The target is a TIGR03067 domain-containing protein from a Candidatus Rokubacteria bacterium, possibly just one domain of the full protein. Its sequence is: MMRHSLALLLATAFALSPLHGIAGEKKVVDVKELAGSWQGWVTAESGQERATMNVQPDGGDKASTVSGSTAEGKFYLKDGKLLYQSSRTTGTARLSEEGGKTTLTVTPADPNYRTGKAEYERVK

The site is a set of strands and their neighbouring loops, with several lysines on the surface. The binder is a 123-residue nanobody that starts as: QVQLQESGGGLVQAGSSLRLACAATGSVDNILSTGWYRQAPGKQRGMVAIIFELGNTKYADSVKGRFTISRDNAKNTVYLQMNSLKPEDTATYYCHAIVLPDDPDTQETANYWGQGTQVTVSS

Backbone model:
Amino acid sequence: MMRHSLALLLATAFALSPLHGIAGEKKVVDVKELAGSWQGWVTAESGQERATMNVQPDGGDKASTVSGSTAEGKFYLKDGKLLYQSSRTTGTARLSEEGGKTTLTVTPADPNYRTGKAEYERVK
Amino acid sequence: QVQLQESGGGLVQAGSSLRLACAATGSVDNILSTGWYRQAPGKQRGMVAIIFELGNTKYADSVKGRFTISRDNAKNTVYLQMNSLKPEDTATYYCHAIVLPDDPDTQETANYWGQGTQVTVSS
Repeated sequence: MMRHSLALLLATAFALSPLHGIAGEKKVVDVKELAGSWQGWVTAESGQERATMNVQPDGGDKASTVSGSTAEGKFYLKDGKLLYQSSRTTGTARLSEEGGKTTLTVTPADPNYRTGKAEYERVK
Repeated sequence: QVQLQESGGGLVQAGSSLRLACAATGSVDNILSTGWYRQAPGKQRGMVAIIFELGNTKYADSVKGRFTISRDNAKNTVYLQMNSLKPEDTATYYCHAIVLPDDPDTQETANYWGQGTQVTVSS
């Protein structure tokens, strides 16, 4: 059973090798799929904070924390991958749907920064 | 894969200017950011300036107003214009790039560094 080691060959129920992706990950083909309201957590200088984020159809976003900090950035696609850029950093993002929840995870790409990592759920 | 080649370092007097260049080759379309870091003996490597793919820039407080980062996409080269140099700017300057690999199965980025170019500012 290869999935528990490094590569997984699943049972005969699959015609193809299992993908090595994240469970529940949804491929974003147009950033307008992210439009709307989000709430969750962001890693700030003071630690993790509750945050809200509004995303426009063009991928532009505005986020704020309970402490009153604000940030603006832009989600965009490059070669089918979802990316994020602000005035502070660049990073990757991942959309997941699991158990009726839609989650957007933002991971800063610069290994020297400890801030800006975020996990949001779509607000219904 | 991205390769970075720095140039333009040297020995100058305080108050002078230098222009560093970082030429990129390889998968240059995959670069998400290019920046300059510097390290003086006994110090940790610190960020100087970054230019991001969408055009935003970021500077360390110690160089704001004196240094300007810019990009020439036709030459795949990022420049650091350093004006009003001070002895405190003496360091090895390194080009750094954050790159999105071509592999469609990964979202992890890769980091590439140049070999560094020495800038020495005498009083």

The structures and binding effects described here all come from prediction, and none has been measured. Numbering runs sequentially along each chain, without an antibody scheme.

At the outset, the binder's CDR1 meets target Lys78 and Leu83. CDR2 covers target Lys74, Tyr76 and the stretch from Gln85 to Thr90, while CDR3 reaches target Lys81, Ala109 and Asp110. Every mutation is in the binder, and each variant is built on and compared with the working design, the best one so far.

The first variant has tyrosine in place of Leu54, in CDR2. Honestly, the prediction looks like a large step backward. The leucine rests against target Lys74, Tyr76 and Gln85, and its backbone hydrogen-bonds to Gln85. With tyrosine, the binder cannot be placed reliably, so there are no new contacts to read. The ring may simply be too big for this spot.

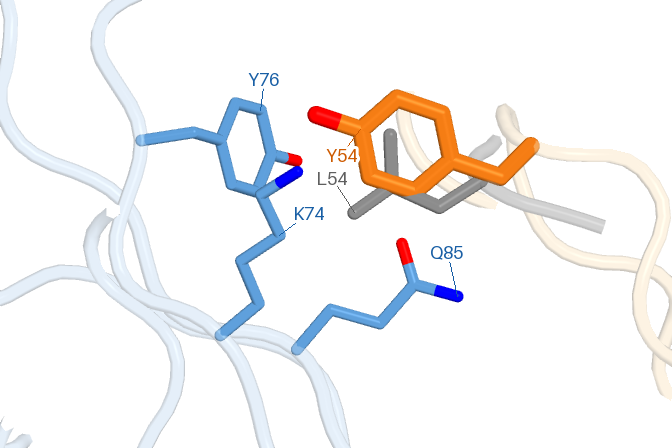
Tyrosine in place of Leu54 beside target Lys74, Tyr76 and Gln85, with the old side chain gray, the new one orange and target residues blue. Throughout, dashed lines are the polar contacts of just the one model drawn; the text follows the consensus of the predictions, so the two can differ.

With proline in place of Asn56 and histidine in place of Lys58, both in CDR2, predicted affinity climbs. Asn56 hydrogen-bonds to the backbone of target Ser86 and touches Ser87, whereas proline lies against target Gln85. Histidine gives up the lysine's hydrogen bonds to target Tyr113 and the Arg88 backbone but still packs against Arg88. Binder Leu100 also gains contact with target Lys78. A stiffer loop or less positive charge beside the arginine could help, though neither mutation is tested alone. Both enter the working design.

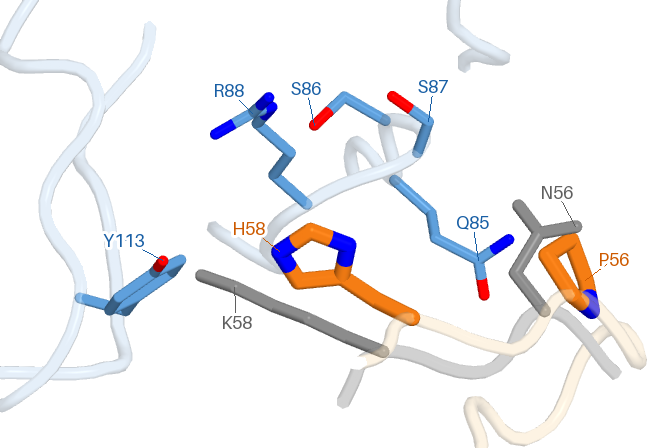
Proline in place of Asn56 and histidine in place of Lys58, with target Gln85, Ser86, Ser87, Arg88 and Tyr113.

The model suggests that tyrosine in place of Ser33 in CDR1, together with glutamine in place of Leu100 in CDR3, leaves affinity far lower than before. Ser33 only grazes target Thr90, while Leu100 sits against target Lys78, Lys81 and Leu83. The variant yields no trustworthy binding arrangement. Crowding by the tyrosine and loss of the leucine's hydrophobic contact are both plausible, and they cannot be separated here.

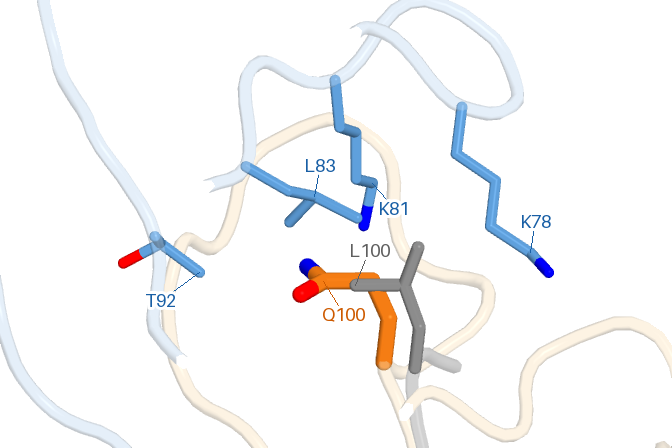
Glutamine in place of Leu100, with target Lys78, Lys81, Leu83 and Thr92.

Set against the working design, leucine in place of Pro101 in CDR3 is predicted to bind more strongly. Either residue hydrogen-bonds to target Lys81 through its backbone. The new contacts lie further along the loop, where binder Gln107 now hydrogen-bonds to the backbones of target Leu82 and Ala93. Removing the proline's constraint may let CDR3 settle against these strands. The leucine is carried forward.

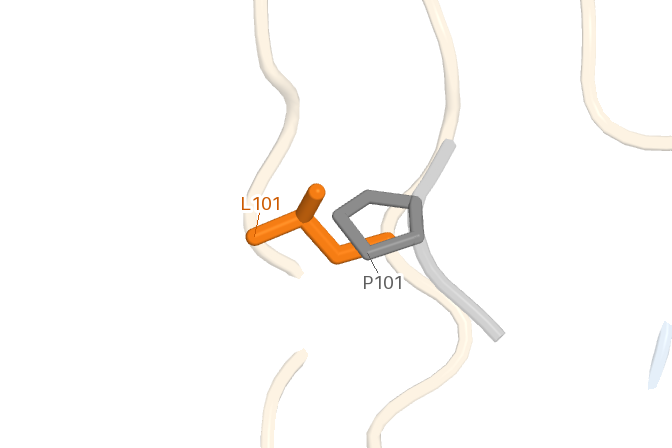
Leucine in place of Pro101, with no target residue near enough to be drawn.

With glutamine in place of Asn111 in CDR3, modelled binding appears unaffected. Both amides lean on the target's Pro111, which happens to share the number. The extra methylene finds no new partner, and the asparagine stays.

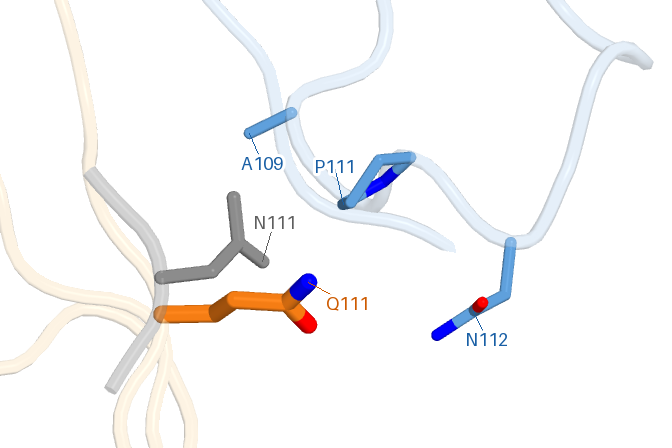
Glutamine in place of binder Asn111, with target Ala109, Pro111 and Asn112.

Histidine in place of Asp102, also in CDR3, is computed to be a probably neutral change. The aspartate only brushes target Lys81, and histidine is similarly marginal near target Asp79 and Lys81. Little seems to depend on this side chain, and the mutation is not kept.

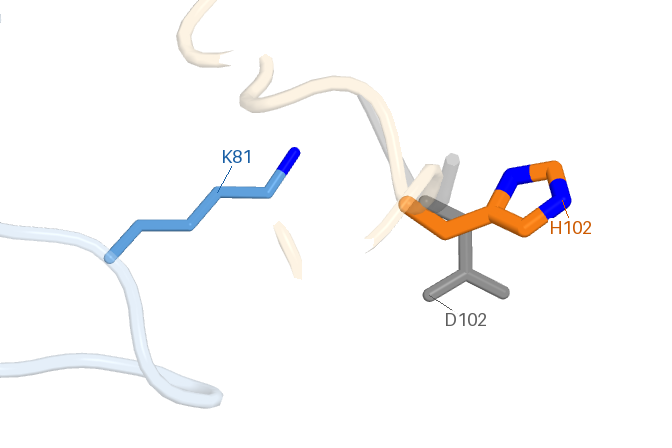
Histidine in place of Asp102, with target Lys81.

The variant with isoleucine in place of Thr106 in CDR3 looks like a wash in the prediction. This position hydrogen-bonds to target Lys81 through its backbone, which isoleucine can supply equally well. The working design keeps threonine.

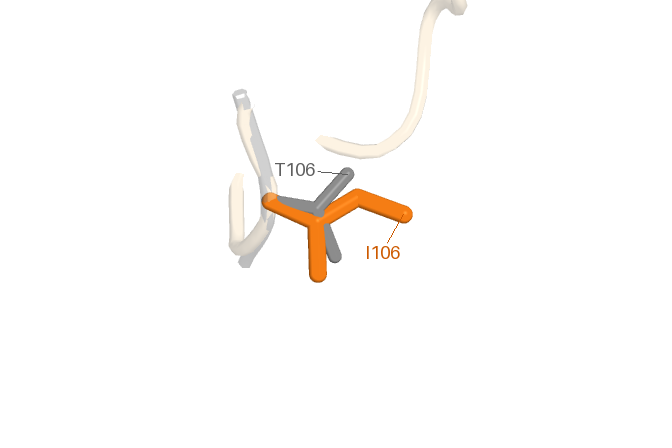
Isoleucine in place of Thr106, with no target residue within drawing range.

Where CDR2 carries threonine in place of Ile50 and alanine in place of Thr57, computed affinity falls steeply. The original residues only skim target Asp110 and Ser87, respectively, and their replacements make no lasting contact. Elsewhere, binder His58 loses its packing against target Arg88, and binder Leu100 loses target Lys78. One or both original residues may therefore support the shape of the binding surface, and both are retained.

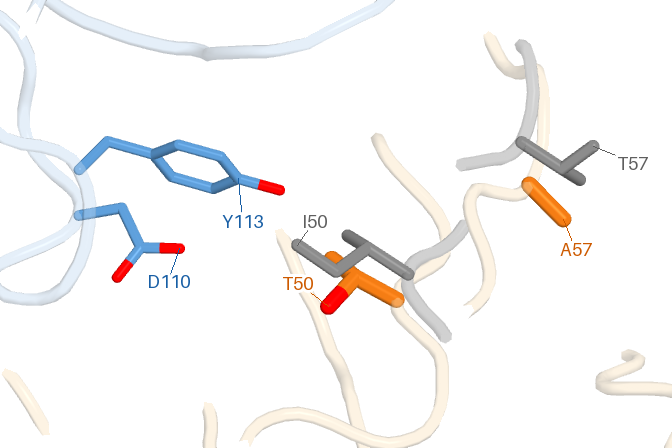
Threonine in place of Ile50 and alanine in place of Thr57, with target Asp110 and Tyr113.

The model suggests that valine in place of Leu32 in CDR1, with arginine in place of Ile98 in CDR3, leaves affinity much lower. The shorter valine still reaches target Lys78 but misses Leu83. Arginine keeps the contacts with target Ala109 and Asp110 and adds a salt bridge to Asp110, but loses Thr90. Binder Tyr37 also loses its hydrogen bond to target Asp110, and binder Thr109 and Asn111 come away from target Ala109 and Pro111. Whichever mutation is responsible, the salt bridge apparently cannot make up for the disturbed fit, and the pair is dropped.

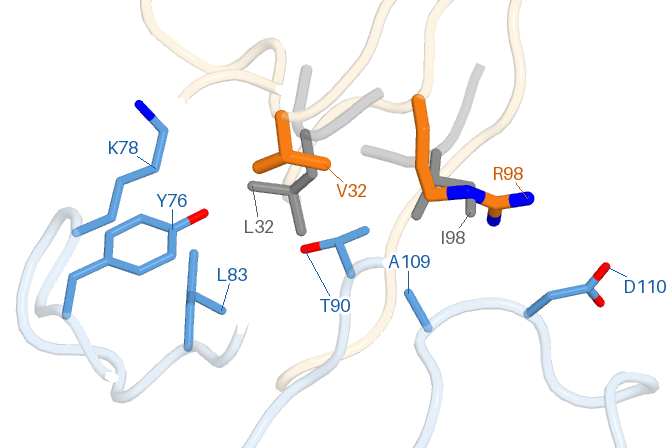
Valine in place of Leu32 and arginine in place of Ile98, with target Tyr76, Lys78, Leu83, Thr90, Ala109 and Asp110.

Compared with the working design, phenylalanine in place of His58 in CDR2 is predicted to be about equivalent. Either ring lies against target Arg88, so the histidine's nitrogens seem dispensable for this contact. Histidine stays.

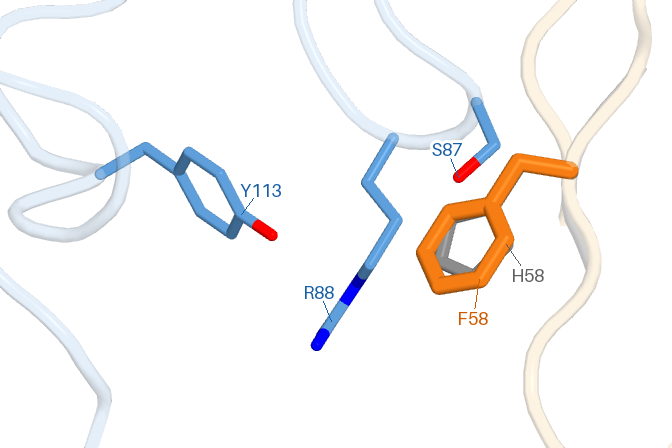
Phenylalanine in place of His58, with target Ser87, Arg88 and Tyr113.

With methionine in place of Asn111, computed binding appears unchanged. Methionine touches target Pro111 as asparagine does. A greasier side chain brings no evident benefit here and is not adopted.

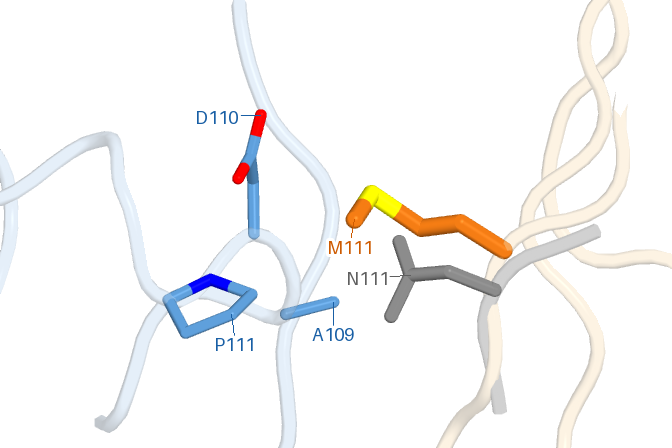
Methionine in place of binder Asn111, with target Ala109, Asp110 and Pro111.

Asparagine in place of His58 is probably neutral, according to the prediction. Packing against target Arg88 gives way to glancing contact with target Ser87, Arg88 and Tyr113, so even the ring seems optional. Histidine, phenylalanine and asparagine are all largely uncharged, which fits the idea that lysine is a poor neighbour for the arginine without proving it. The working design is unchanged.

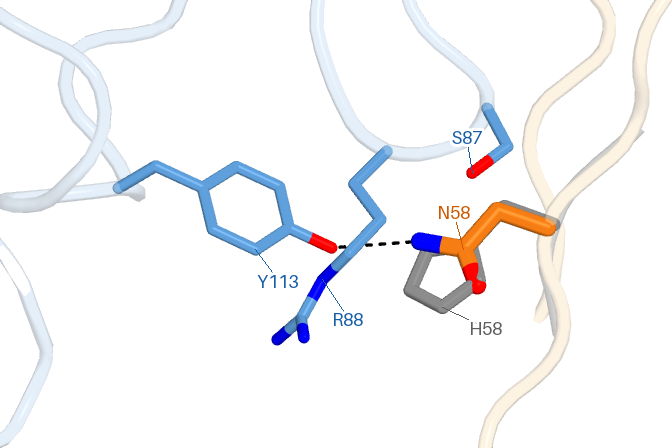
Asparagine in place of His58, with target Ser87, Arg88 and Tyr113.

Glutamine in place of Pro104 in CDR3 honestly looks like a wash in the model. Neither residue does more than graze target Lys81. Binder Asp103 loses its backbone hydrogen bond to that lysine at no apparent cost, perhaps because neighbouring backbone groups still hold it. The proline remains.

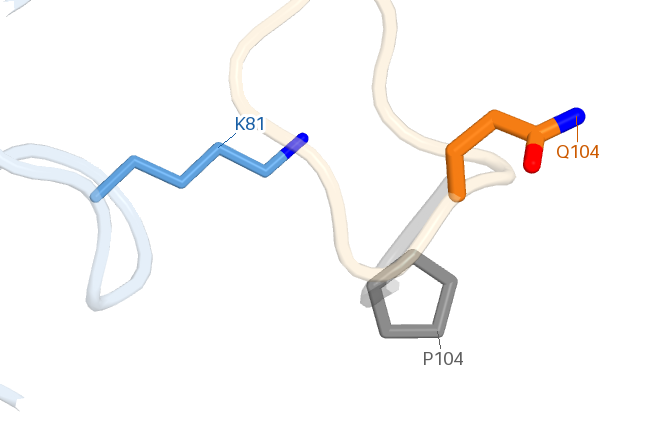
Glutamine in place of Pro104, with target Lys81.

Where the current working design takes tyrosine in place of Leu54, predicted affinity drops sharply. This time the contacts can be read: tyrosine touches target Tyr76 but loses the leucine's packing against target Lys74 and Gln85, along with the backbone hydrogen bond to Gln85. The same outcome in two backgrounds suggests that this spot suits a compact aliphatic group better than a long, flat ring. Leucine stays.

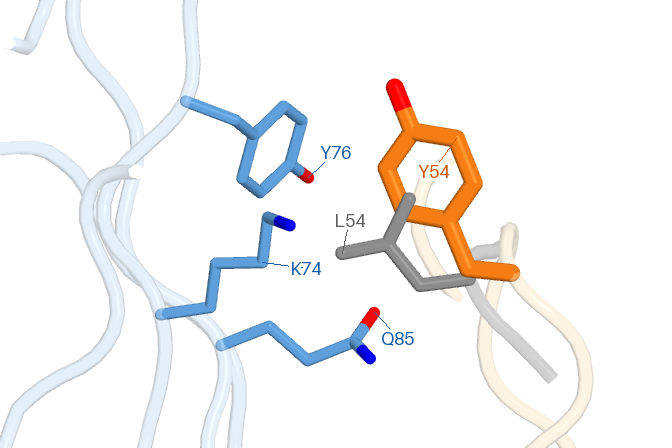
Tyrosine in place of Leu54, with target Lys74, Tyr76 and Gln85.

The model suggests that aspartate in place of Asn111 leaves affinity higher than before. Both side chains rest on target Pro111, so the contacts do not explain the gain. Since glutamine and methionine change little and aspartate has nearly the shape of asparagine, negative charge near a generally basic site is a reasonable guess. The aspartate is kept.

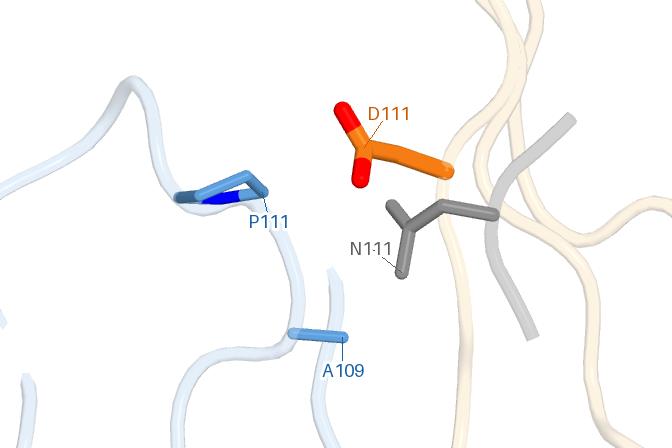
Aspartate in place of binder Asn111, with target Ala109 and Pro111.

The best design overall carries Pro56, His58, Leu101 and Asp111. It is predicted to bind far better than the start, with a confidently modelled interface. Its sequence is: QVQLQESGGGLVQAGSSLRLACAATGSVDNILSTGWYRQAPGKQRGMVAIIFELGPTHYADSVKGRFTISRDNAKNTVYLQMNSLKPEDTATYYCHAIVLLDDPDTQETADYWGQGTQVTVSS

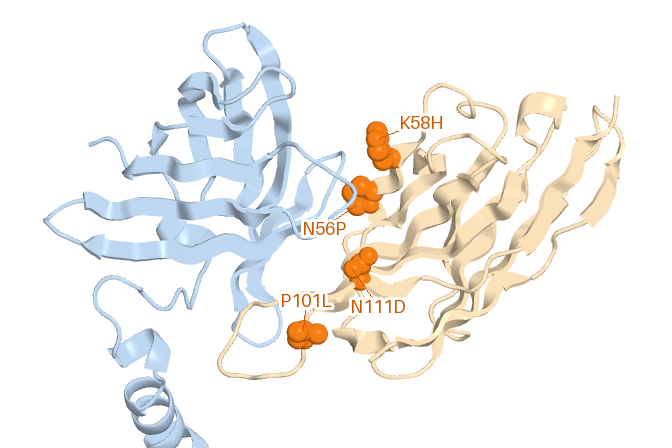
The whole final complex, with the target pale blue, the binder pale orange and side chains that differ from the start as orange spheres.

For this target, the predictions favor a binder that lays hydrophobic side chains over the strands and nearby loops. Binder Leu32 and Leu100 cover target Lys78 and Leu83, binder Leu54 sits by target Tyr76, and binder Phe52 and Ile98 both meet target Thr90. Polar contacts accompany these: binder Glu53 pairs with target Lys78 and Tyr76, binder Tyr37 with target Asp110, and binder Gln107 with the strand backbone, while the CDR3 backbone holds target Lys81.

The predictions also favor proline at binder position 56 together with a largely uncharged residue at 58, leucine over proline at 101, and aspartate at 111. Positions 102, 104 and 106 tolerate the mutations tried. The clearest thing to avoid is tyrosine at 54. The other warnings apply to pairs: a bulky 33 with a polar 100, smaller side chains at 50 and 57, and a shortened 32 with arginine at 98, even though that arginine makes a salt bridge.